User: What surface does this minibinder cover on its target, a histidine kinase from Gordonia, or possibly one domain of it?
Target: MTDANDHTAGESRISHVGSFRFLFDTQEWEWSDEVAEMHGYRPGEVTPTTELIAGHKHPDDRQSFEELLATMLDRRIPFSSRHRIVDTEGQVRHVAVVSQQLTDESGTVIGAEGFYLDLTAIEEKAVKDRVDEHVARFREHQGVIEQAKGMISLAYGVSADRAFEVMRWRSQTANVKVNELARSIVTGVHKYVVLPDPVRQSFDHLLLNAHQTDNQSSPHSNSH
Starting binder: SEDEEAIEQIKQFIKFMKAMAENKEDPSSAEEKLEMADDVYEFIKAIIENSGLSEETKKELLDLLEKTYQESKEIIKEQAQ

The predicted pose of the binder on its target:
Amino acid sequence: MTDANDHTAGESRISHVGSFRFLFDTQEWEWSDEVAEMHGYRPGEVTPTTELIAGHKHPDDRQSFEELLATMLDRRIPFSSRHRIVDTEGQVRHVAVVSQQLTDESGTVIGAEGFYLDLTAIEEKAVKDRVDEHVARFREHQGVIEQAKGMISLAYGVSADRAFEVMRWRSQTANVKVNELARSIVTGVHKYVVLPDPVRQSFDHLLLNAHQTDNQSSPHSNSH
Amino acid sequence: SEDEEAIEQIKQFIKFMKAMAENKEDPSSAEEKLEMADDVYEFIKAIIENSGLSEETKKELLDLLEKTYQESKEIIKEQAQ
């Protein structure tokens, strides 16, 4: 039998926002379906109580919550809080609770009403984005330094380690970061450096035959 | 309409952010309130930007959010002096 007036039937999803009410005199709580789901319950599975809610606070946050609640009841004020909850699966969620006064028809303050905002997805993304940005910046810095080392090594006939020492020396004396110096070298080499023809021809020979030179004997060779 | 309901809900989030700032009897420190205002601001901004609302409506809500957020921070800072 289809009931056309049941517009909420069959729809259930985890939400990042939920609402609540709290009555000072009775200490009764009301949760929206979304707040219940943030704690790990199906809609209507539990009736929220102060005891239930306190039990879901992260252990390090429980004393602060109890103090906040005591103050709220004593002064009859709404509260705001950023804290952690532990759901029924043991997963930690970071929430912000914002509220305002709940008044009756005469304007008397009778409680607080407000929202739970689930910050967990936002915080996880922010951490991931910072890590990804750091990794990308590291790869770019390392790549350009290695290119400049290769260019210096060729130009001066020195090892890669010696080439880096040259760059570090110049970075210190010119008061520029090594990666900035390296980038300037890499982007500027074709404008300011002209290789003599014998050098270019030697490199051409090396490039065209590199697969064969990997097999060449050294002075201490174990060649076969 | 669904658009009108979404607009009203977003306005309620913004209103509650400011109510948190105005509550000088709240024992939270000014630093804690400022951090929370920042988190709530970014959260509401994301809701508006990801909504199905028109670009004109989003702009109006983002302008309201920005104004209210700056007011909220001023209130928190004044309470801390």

Model: It covers a largely nonpolar face of beta strands, including the target's Val17, Val98, Phe115 and Leu117, along with charged Arg82 and neighboring loops and helices. The binder meets it with its first two helices and the loop between them. All structures and outcomes here are computed rather than measured, so real binding may differ.

User: Call the best design so far the incumbent. Does the binder's Asp39→His mutant bind less well?

Model: Yes, it is predicted to bind less well. Asp39, in the binder's second helix, forms a salt bridge with target Arg82. Histidine still rests against target Arg82 and Leu119 but gives up that charge pairing, and binder Met36 loses touch with target Ser80 and Val97. Either loss may matter in this setting.

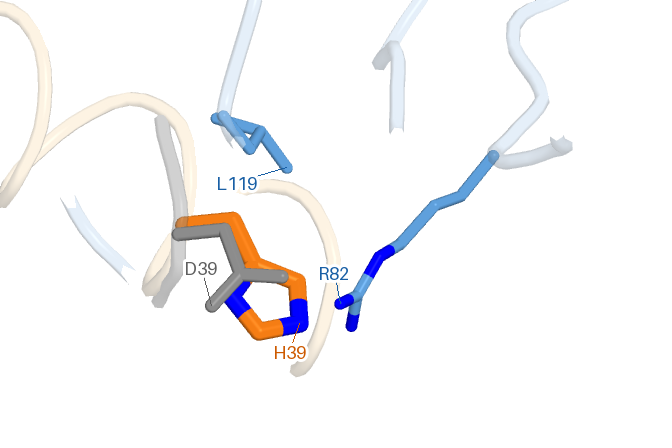
Asp39→His beside target Arg82 and Leu119, with the old side chain gray, the new one orange and target residues blue. Each close-up shows one of several predicted models, with close polar atoms joined by dashes; a bond that most other predictions lack is treated as absent in the text.

User: Evaluate Met36→Leu against the incumbent.

Model: It probably outperforms the incumbent and takes its place. This second-helix position keeps target Ser80, Ser81 and Ala96 and trades Val97 for Arg82. Elsewhere, binder Gln9 reaches target Ile14, and binder Phe43 reaches target Asp118. Branched, less flexible leucine may seat the helix better on the strands.

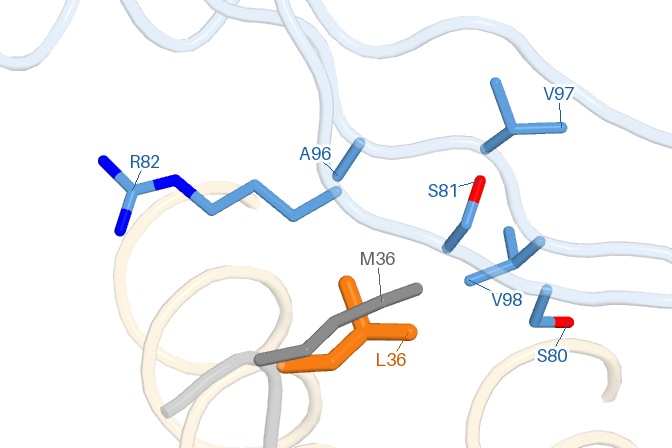
Met36→Leu with target Ser80, Ser81, Arg82, Ala96 and Val97.

User: How would Phe43→Ile change the interaction?

Model: It is expected to weaken it greatly. Phe43, in the second helix, spans target His16, Val17, Leu117, Asp118, Leu119 and Ile122. Isoleucine retains only the leucines and Ile122, and the binder shifts. A smaller aliphatic group apparently cannot bridge this broad patch.

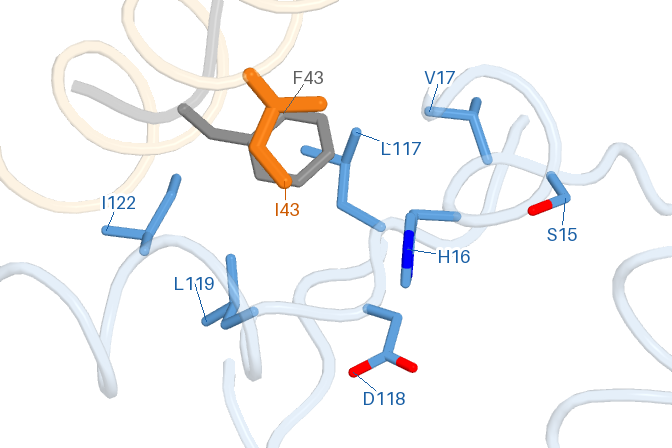
Phe43→Ile among target His16, Val17, Leu117, Leu119 and Ile122.

User: Does the Phe43→Trp mutant bind more tightly than the incumbent?

Model: Yes, modelled binding is tighter, and Trp43 joins Leu36 in the incumbent. Tryptophan gives up target His16 but covers the same nonpolar residues and hydrogen-bonds to the backbone of target Asp118. A broad ring with a hydrogen-bond donor plausibly explains the gain.

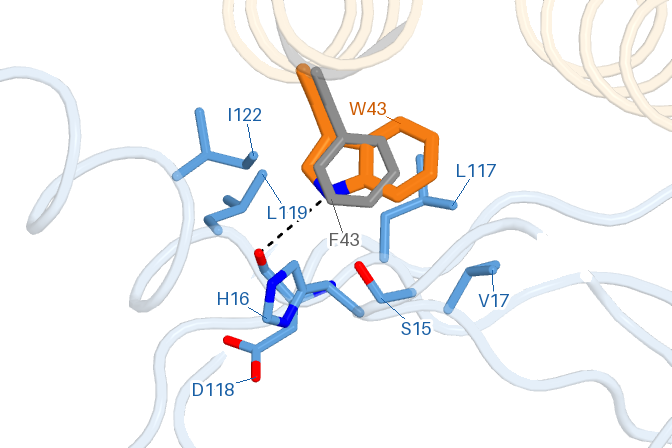
Phe43→Trp near target His16, Val17, Leu117 and Asp118.

User: Gain, loss or no change from Gln12→Arg, Phe13→Glu and Val40→Tyr together?

Model: A large predicted loss. In the incumbent, first-helix Gln12 and Phe13 lie against target Phe115, with Phe13 also touching target Ile14 and Val17, while second-helix Val40 meets target Leu117. The mutant cannot be placed reliably, so its contacts are unknown. Charge on a nonpolar patch or crowding by tyrosine could be responsible.

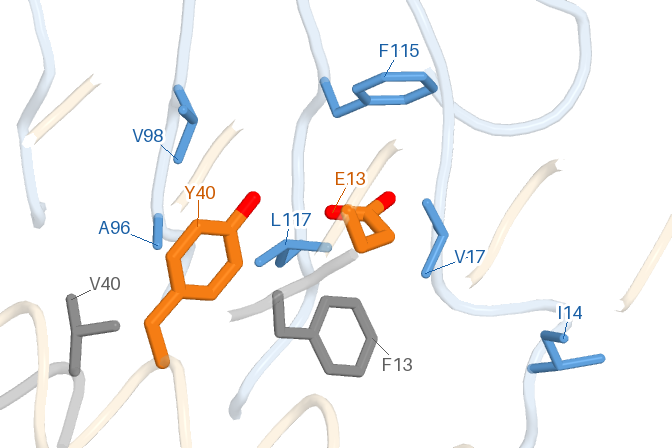
Val40→Tyr and Phe13→Glu with target Ile14, Val17, Phe115 and Leu117.

User: With Leu36 and Trp43 in place, does the Asp39→His mutant bind less well?

Model: Yes, far less well in the prediction. Histidine stays against target Arg82 and Leu119, replacing the salt bridge with hydrogen bonds to target Arg82 and Glu123. These seem a poor substitute for pairing the arginine with a negative charge.

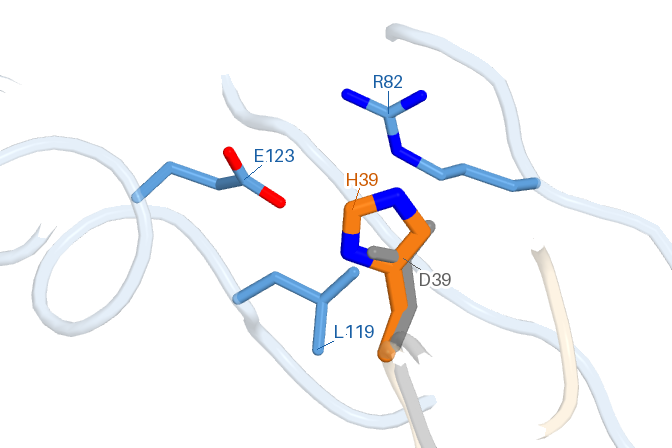
Asp39→His with target Arg82, Leu119 and Glu123.

User: Evaluate the combination of Glu25→Asp, Trp43→Phe and Ile75→Lys.

Model: It probably underperforms the incumbent. In the binder's loop, Asp25 keeps target Ile77 but lacks the backbone hydrogen bond to target Arg75. Phe43 regains target His16 and loses the bond to Asp118, while binder Ala46 leaves target Ile122. Binder position 75, in the third helix, has no lasting target contact either way. The lost hydrogen bonds may contribute, but the swaps' shares are unclear.

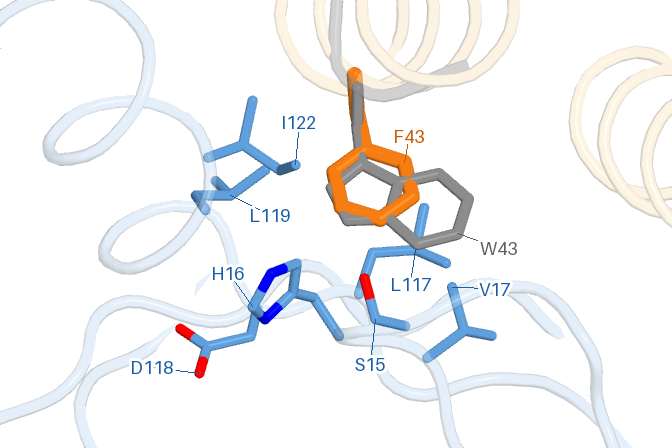
Trp43→Phe beside target His16, Val17, Asp118 and Ile122.

User: How would Phe16→Asp, Val40→Ala and Trp43→Phe change the interaction?

Model: They are predicted to weaken it severely, leaving no dependable binding arrangement. The incumbent's first-helix Phe16 lies across target Val98, Ser99, Gln100, Gly114 and Phe115, while its Val40 and Trp43 both meet target Leu117. Burying aspartate is generally costly, and the other swaps remove nonpolar surface, so all three could contribute.

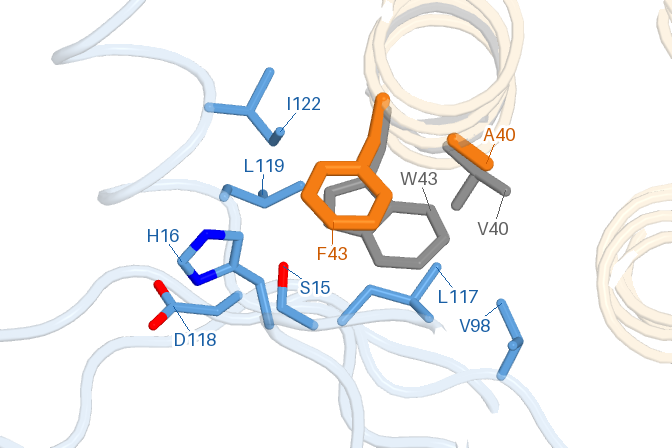
Trp43→Phe and Val40→Ala, overlaid on the incumbent's pose, with target Val98, Leu117, Asp118 and Leu119.

User: Does the Phe13→Leu mutant bind more tightly?

Model: No, computed binding is essentially unchanged, and the incumbent stays. Leucine keeps target Val17 and Phe115 but not Ile14, and binder Ala46 loses target Ile122. An aromatic ring appears dispensable at binder position 13.

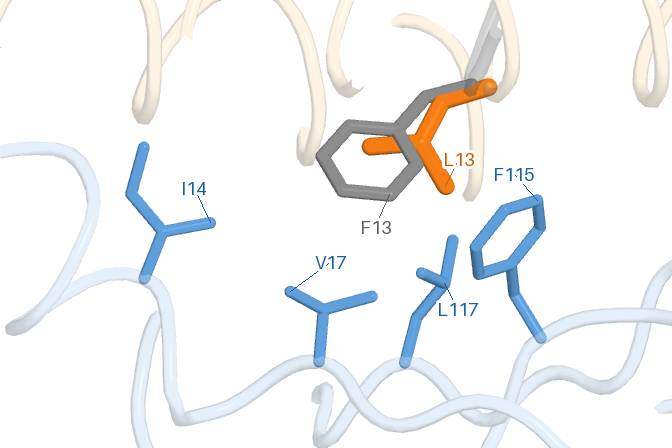
Phe13→Leu with target Ile14, Val17 and Phe115.

User: Gain, loss or no change from Phe13→Leu, Asp39→His and Trp43→Phe?

Model: A predicted gain, and all three swaps enter the incumbent. Leu13 loses target Ile14, Phe43 exchanges the bond to target Asp118 for contact with His16, and binder Ala46 leaves target Ile122. His39 touches target Arg82 and Leu119 without a salt bridge, but the binder's second-helix Glu35 now pairs with that arginine.

This replacement may explain why histidine is tolerated here. Still, no swap earns the credit alone: separately, Leu13 is neutral, His39 is unfavorable and Phe43 trails tryptophan. Their effects seem to depend on one another.

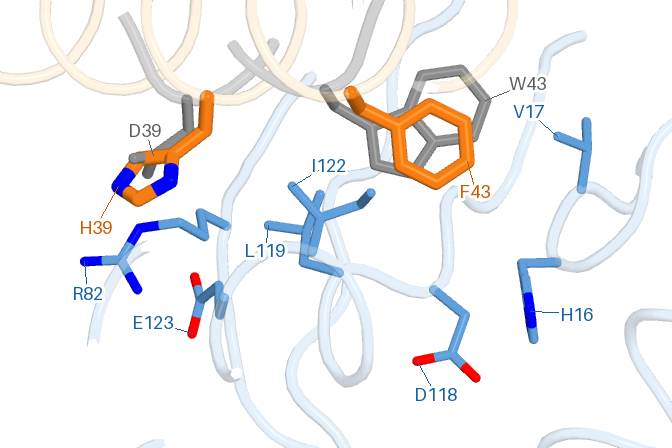
Trp43→Phe and Asp39→His with target His16, Arg82, Asp118 and Leu119.

User: Does the Glu2→Leu mutant bind less well than this incumbent?

Model: No, it is expected to bind about as well, and is not kept. Glu2, at the start of the first helix, has no consistent target partner. Leucine reaches target Thr8, Ala9 and Ser12, but that end of the target may be too mobile to reward contact.

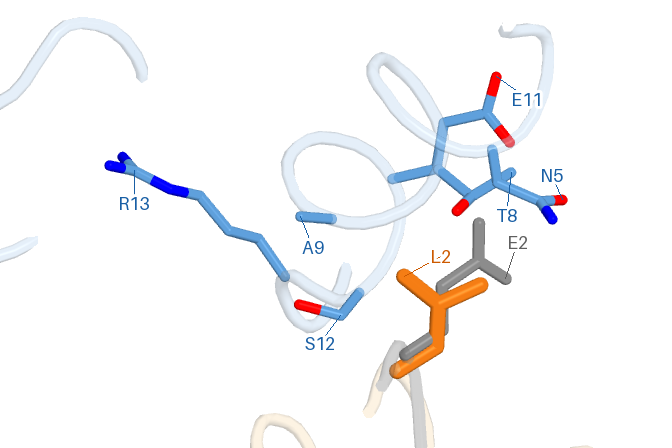
Glu2→Leu near target Thr8, Ala9 and Ser12.

User: Evaluate Gln9→Ile, Phe16→Leu and Glu42→Lys together.

Model: This mutant probably falls far below the incumbent. First-helix Gln9 touches target Ser12, Arg13 and Ile14 and hydrogen-bonds to the Ile14 backbone; isoleucine merely rests against Ile14. Leu16 holds target Val98, Gln100 and Phe115 but loses Ser99, Glu113 and Gly114. Second-helix position 42 has no stable target contact before or after. Reduced coverage of the strands is a plausible cause, though Phe16→Leu is not tested alone.

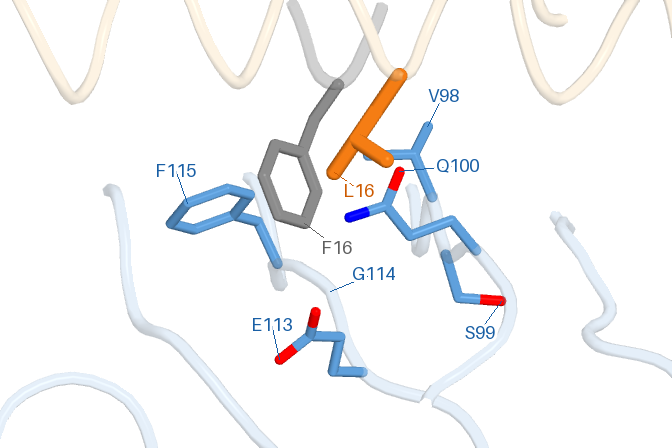
Phe16→Leu over target Val98, Ser99, Gln100, Glu113, Gly114 and Phe115.

User: How would Gln9→Thr change the interaction?

Model: It likely wouldn't change it, so Gln9 stays. Threonine touches target Ile14 but loses the backbone hydrogen bond, along with target Ser12 and Arg13. Those same losses occur in the preceding mutant, which points indirectly to binder Phe16→Leu as its main problem.

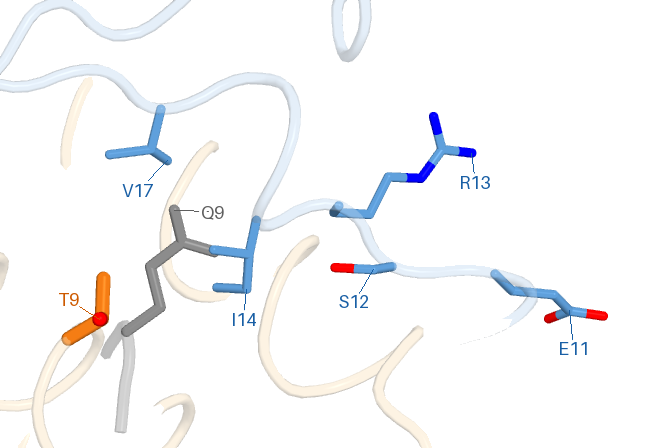
Gln9→Thr beside target Ser12, Arg13 and Ile14.

User: Does the Leu13→Trp mutant bind more tightly?

Model: No, predicted binding is much weaker. Tryptophan adds target Ile14 to Val17 and Phe115, but the binder moves. Its Gln9, Gln12 and Phe16 lose target Ile14, Phe115 and Val98, respectively. Binder Met20 picks up target Val98, and binder Asp26 meets target Phe79 and the Ser80 backbone, without making up the difference. The bulky ring may lever the first helix out of place.

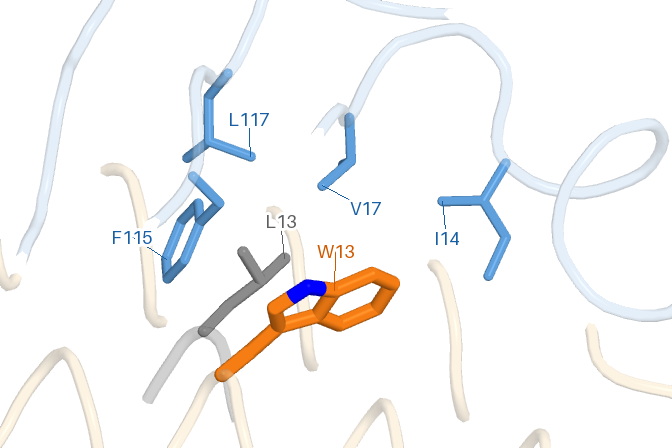
Leu13→Trp among target Ile14, Val17, Phe115 and Leu117.

User: Gain, loss or no change from Ile47→Ala?

Model: No real change is predicted, and the incumbent stands. Second-helix Ile47 leans on target Ile14, which alanine only grazes. This peripheral contact seems to contribute little.

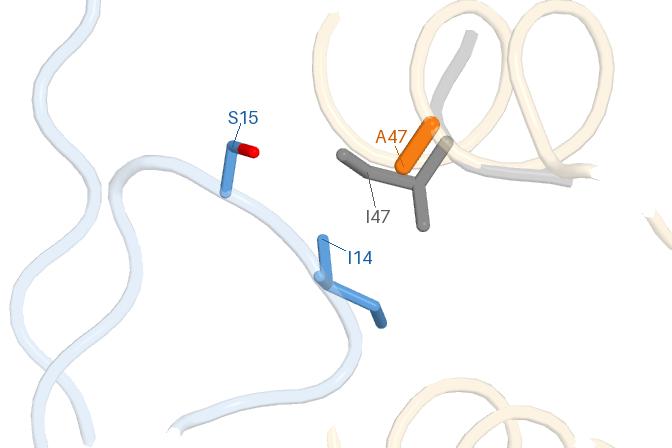
Ile47→Ala near target Ile14 and Ser15.

User: Does the mutant with Gln9→Arg, Leu13→Pro and Glu35→Asp bind less well?

Model: No, about as well in the prediction, and it is not carried forward. Arg9 keeps target Ile14, loses Ser12 and Arg13, moves its backbone hydrogen bond to Val17 and forms a salt bridge with target Glu34. Pro13 retains target Phe115 and trades Val17 for Leu117. Asp35 preserves the pairing with target Arg82, and binder Leu36 gains target Val98. Proline usually strains a helix, so gains and costs may cancel.

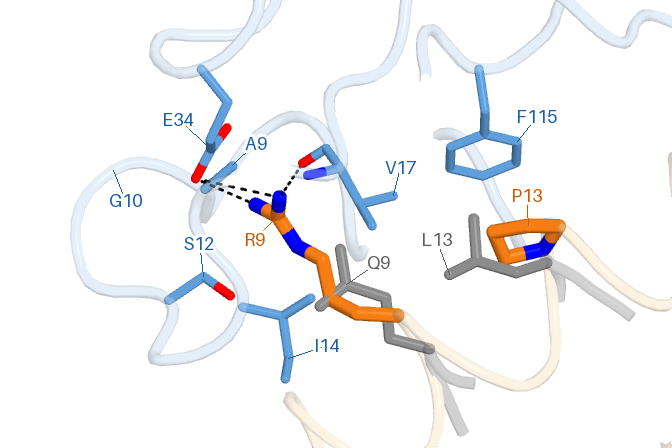
Gln9→Arg and Leu13→Pro with target Ile14, Val17, Glu34 and Phe115.

User: Evaluate Glu2→Ser against the incumbent.

Model: It probably matches the incumbent, which stays. Glutamate has no steady hold on the target, and serine only brushes target Ser12. As with leucine, this helix tip appears to matter little.

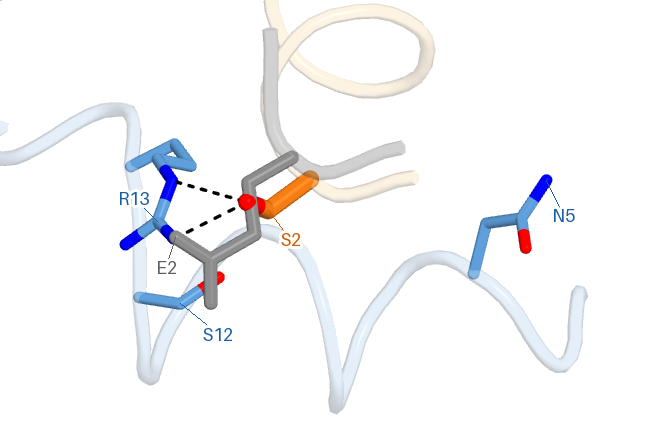
Glu2→Ser near target Asn5, Ser12 and Arg13.

User: Which design comes out best overall?

Model: The one carrying Phe13→Leu, Met36→Leu and Asp39→His, with the original Phe43 restored. It is predicted to be far better than the start, with a confidently modelled interface.
Its sequence: SEDEEAIEQIKQLIKFMKAMAENKEDPSSAEEKLELADHVYEFIKAIIENSGLSEETKKELLDLLEKTYQESKEIIKEQAQ

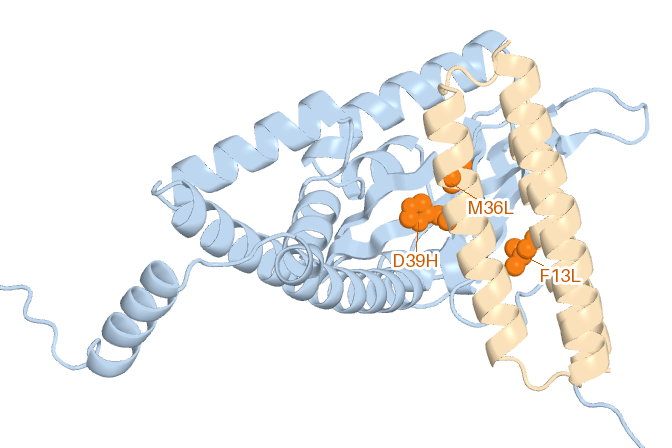
The final complex, with the target pale blue, the binder pale orange and side chains that differ from the start as orange spheres.

User: What does this target want from a binder?

Model: The predictions favor nonpolar side chains sized to fit its strands. On the binder, that means an aromatic ring at 43 spanning target Val17 to Ile122, leucine at 36, and probably phenylalanine at 16. Leucine or phenylalanine suits position 13. Binder Val40 and the loop's Glu25 are sensible to retain, though, like Phe16, they change only alongside other swaps.

The predictions also favor an acidic partner for target Arg82, from binder position 39 or 35; histidine at 39 fares well only where 35 supplies it. Binder positions 2, 9 and 47 look tolerant. Avoid isoleucine at 43, tryptophan at 13, leaving target Arg82 without a salt bridge and, more tentatively, placing charges at binder positions 13 or 16.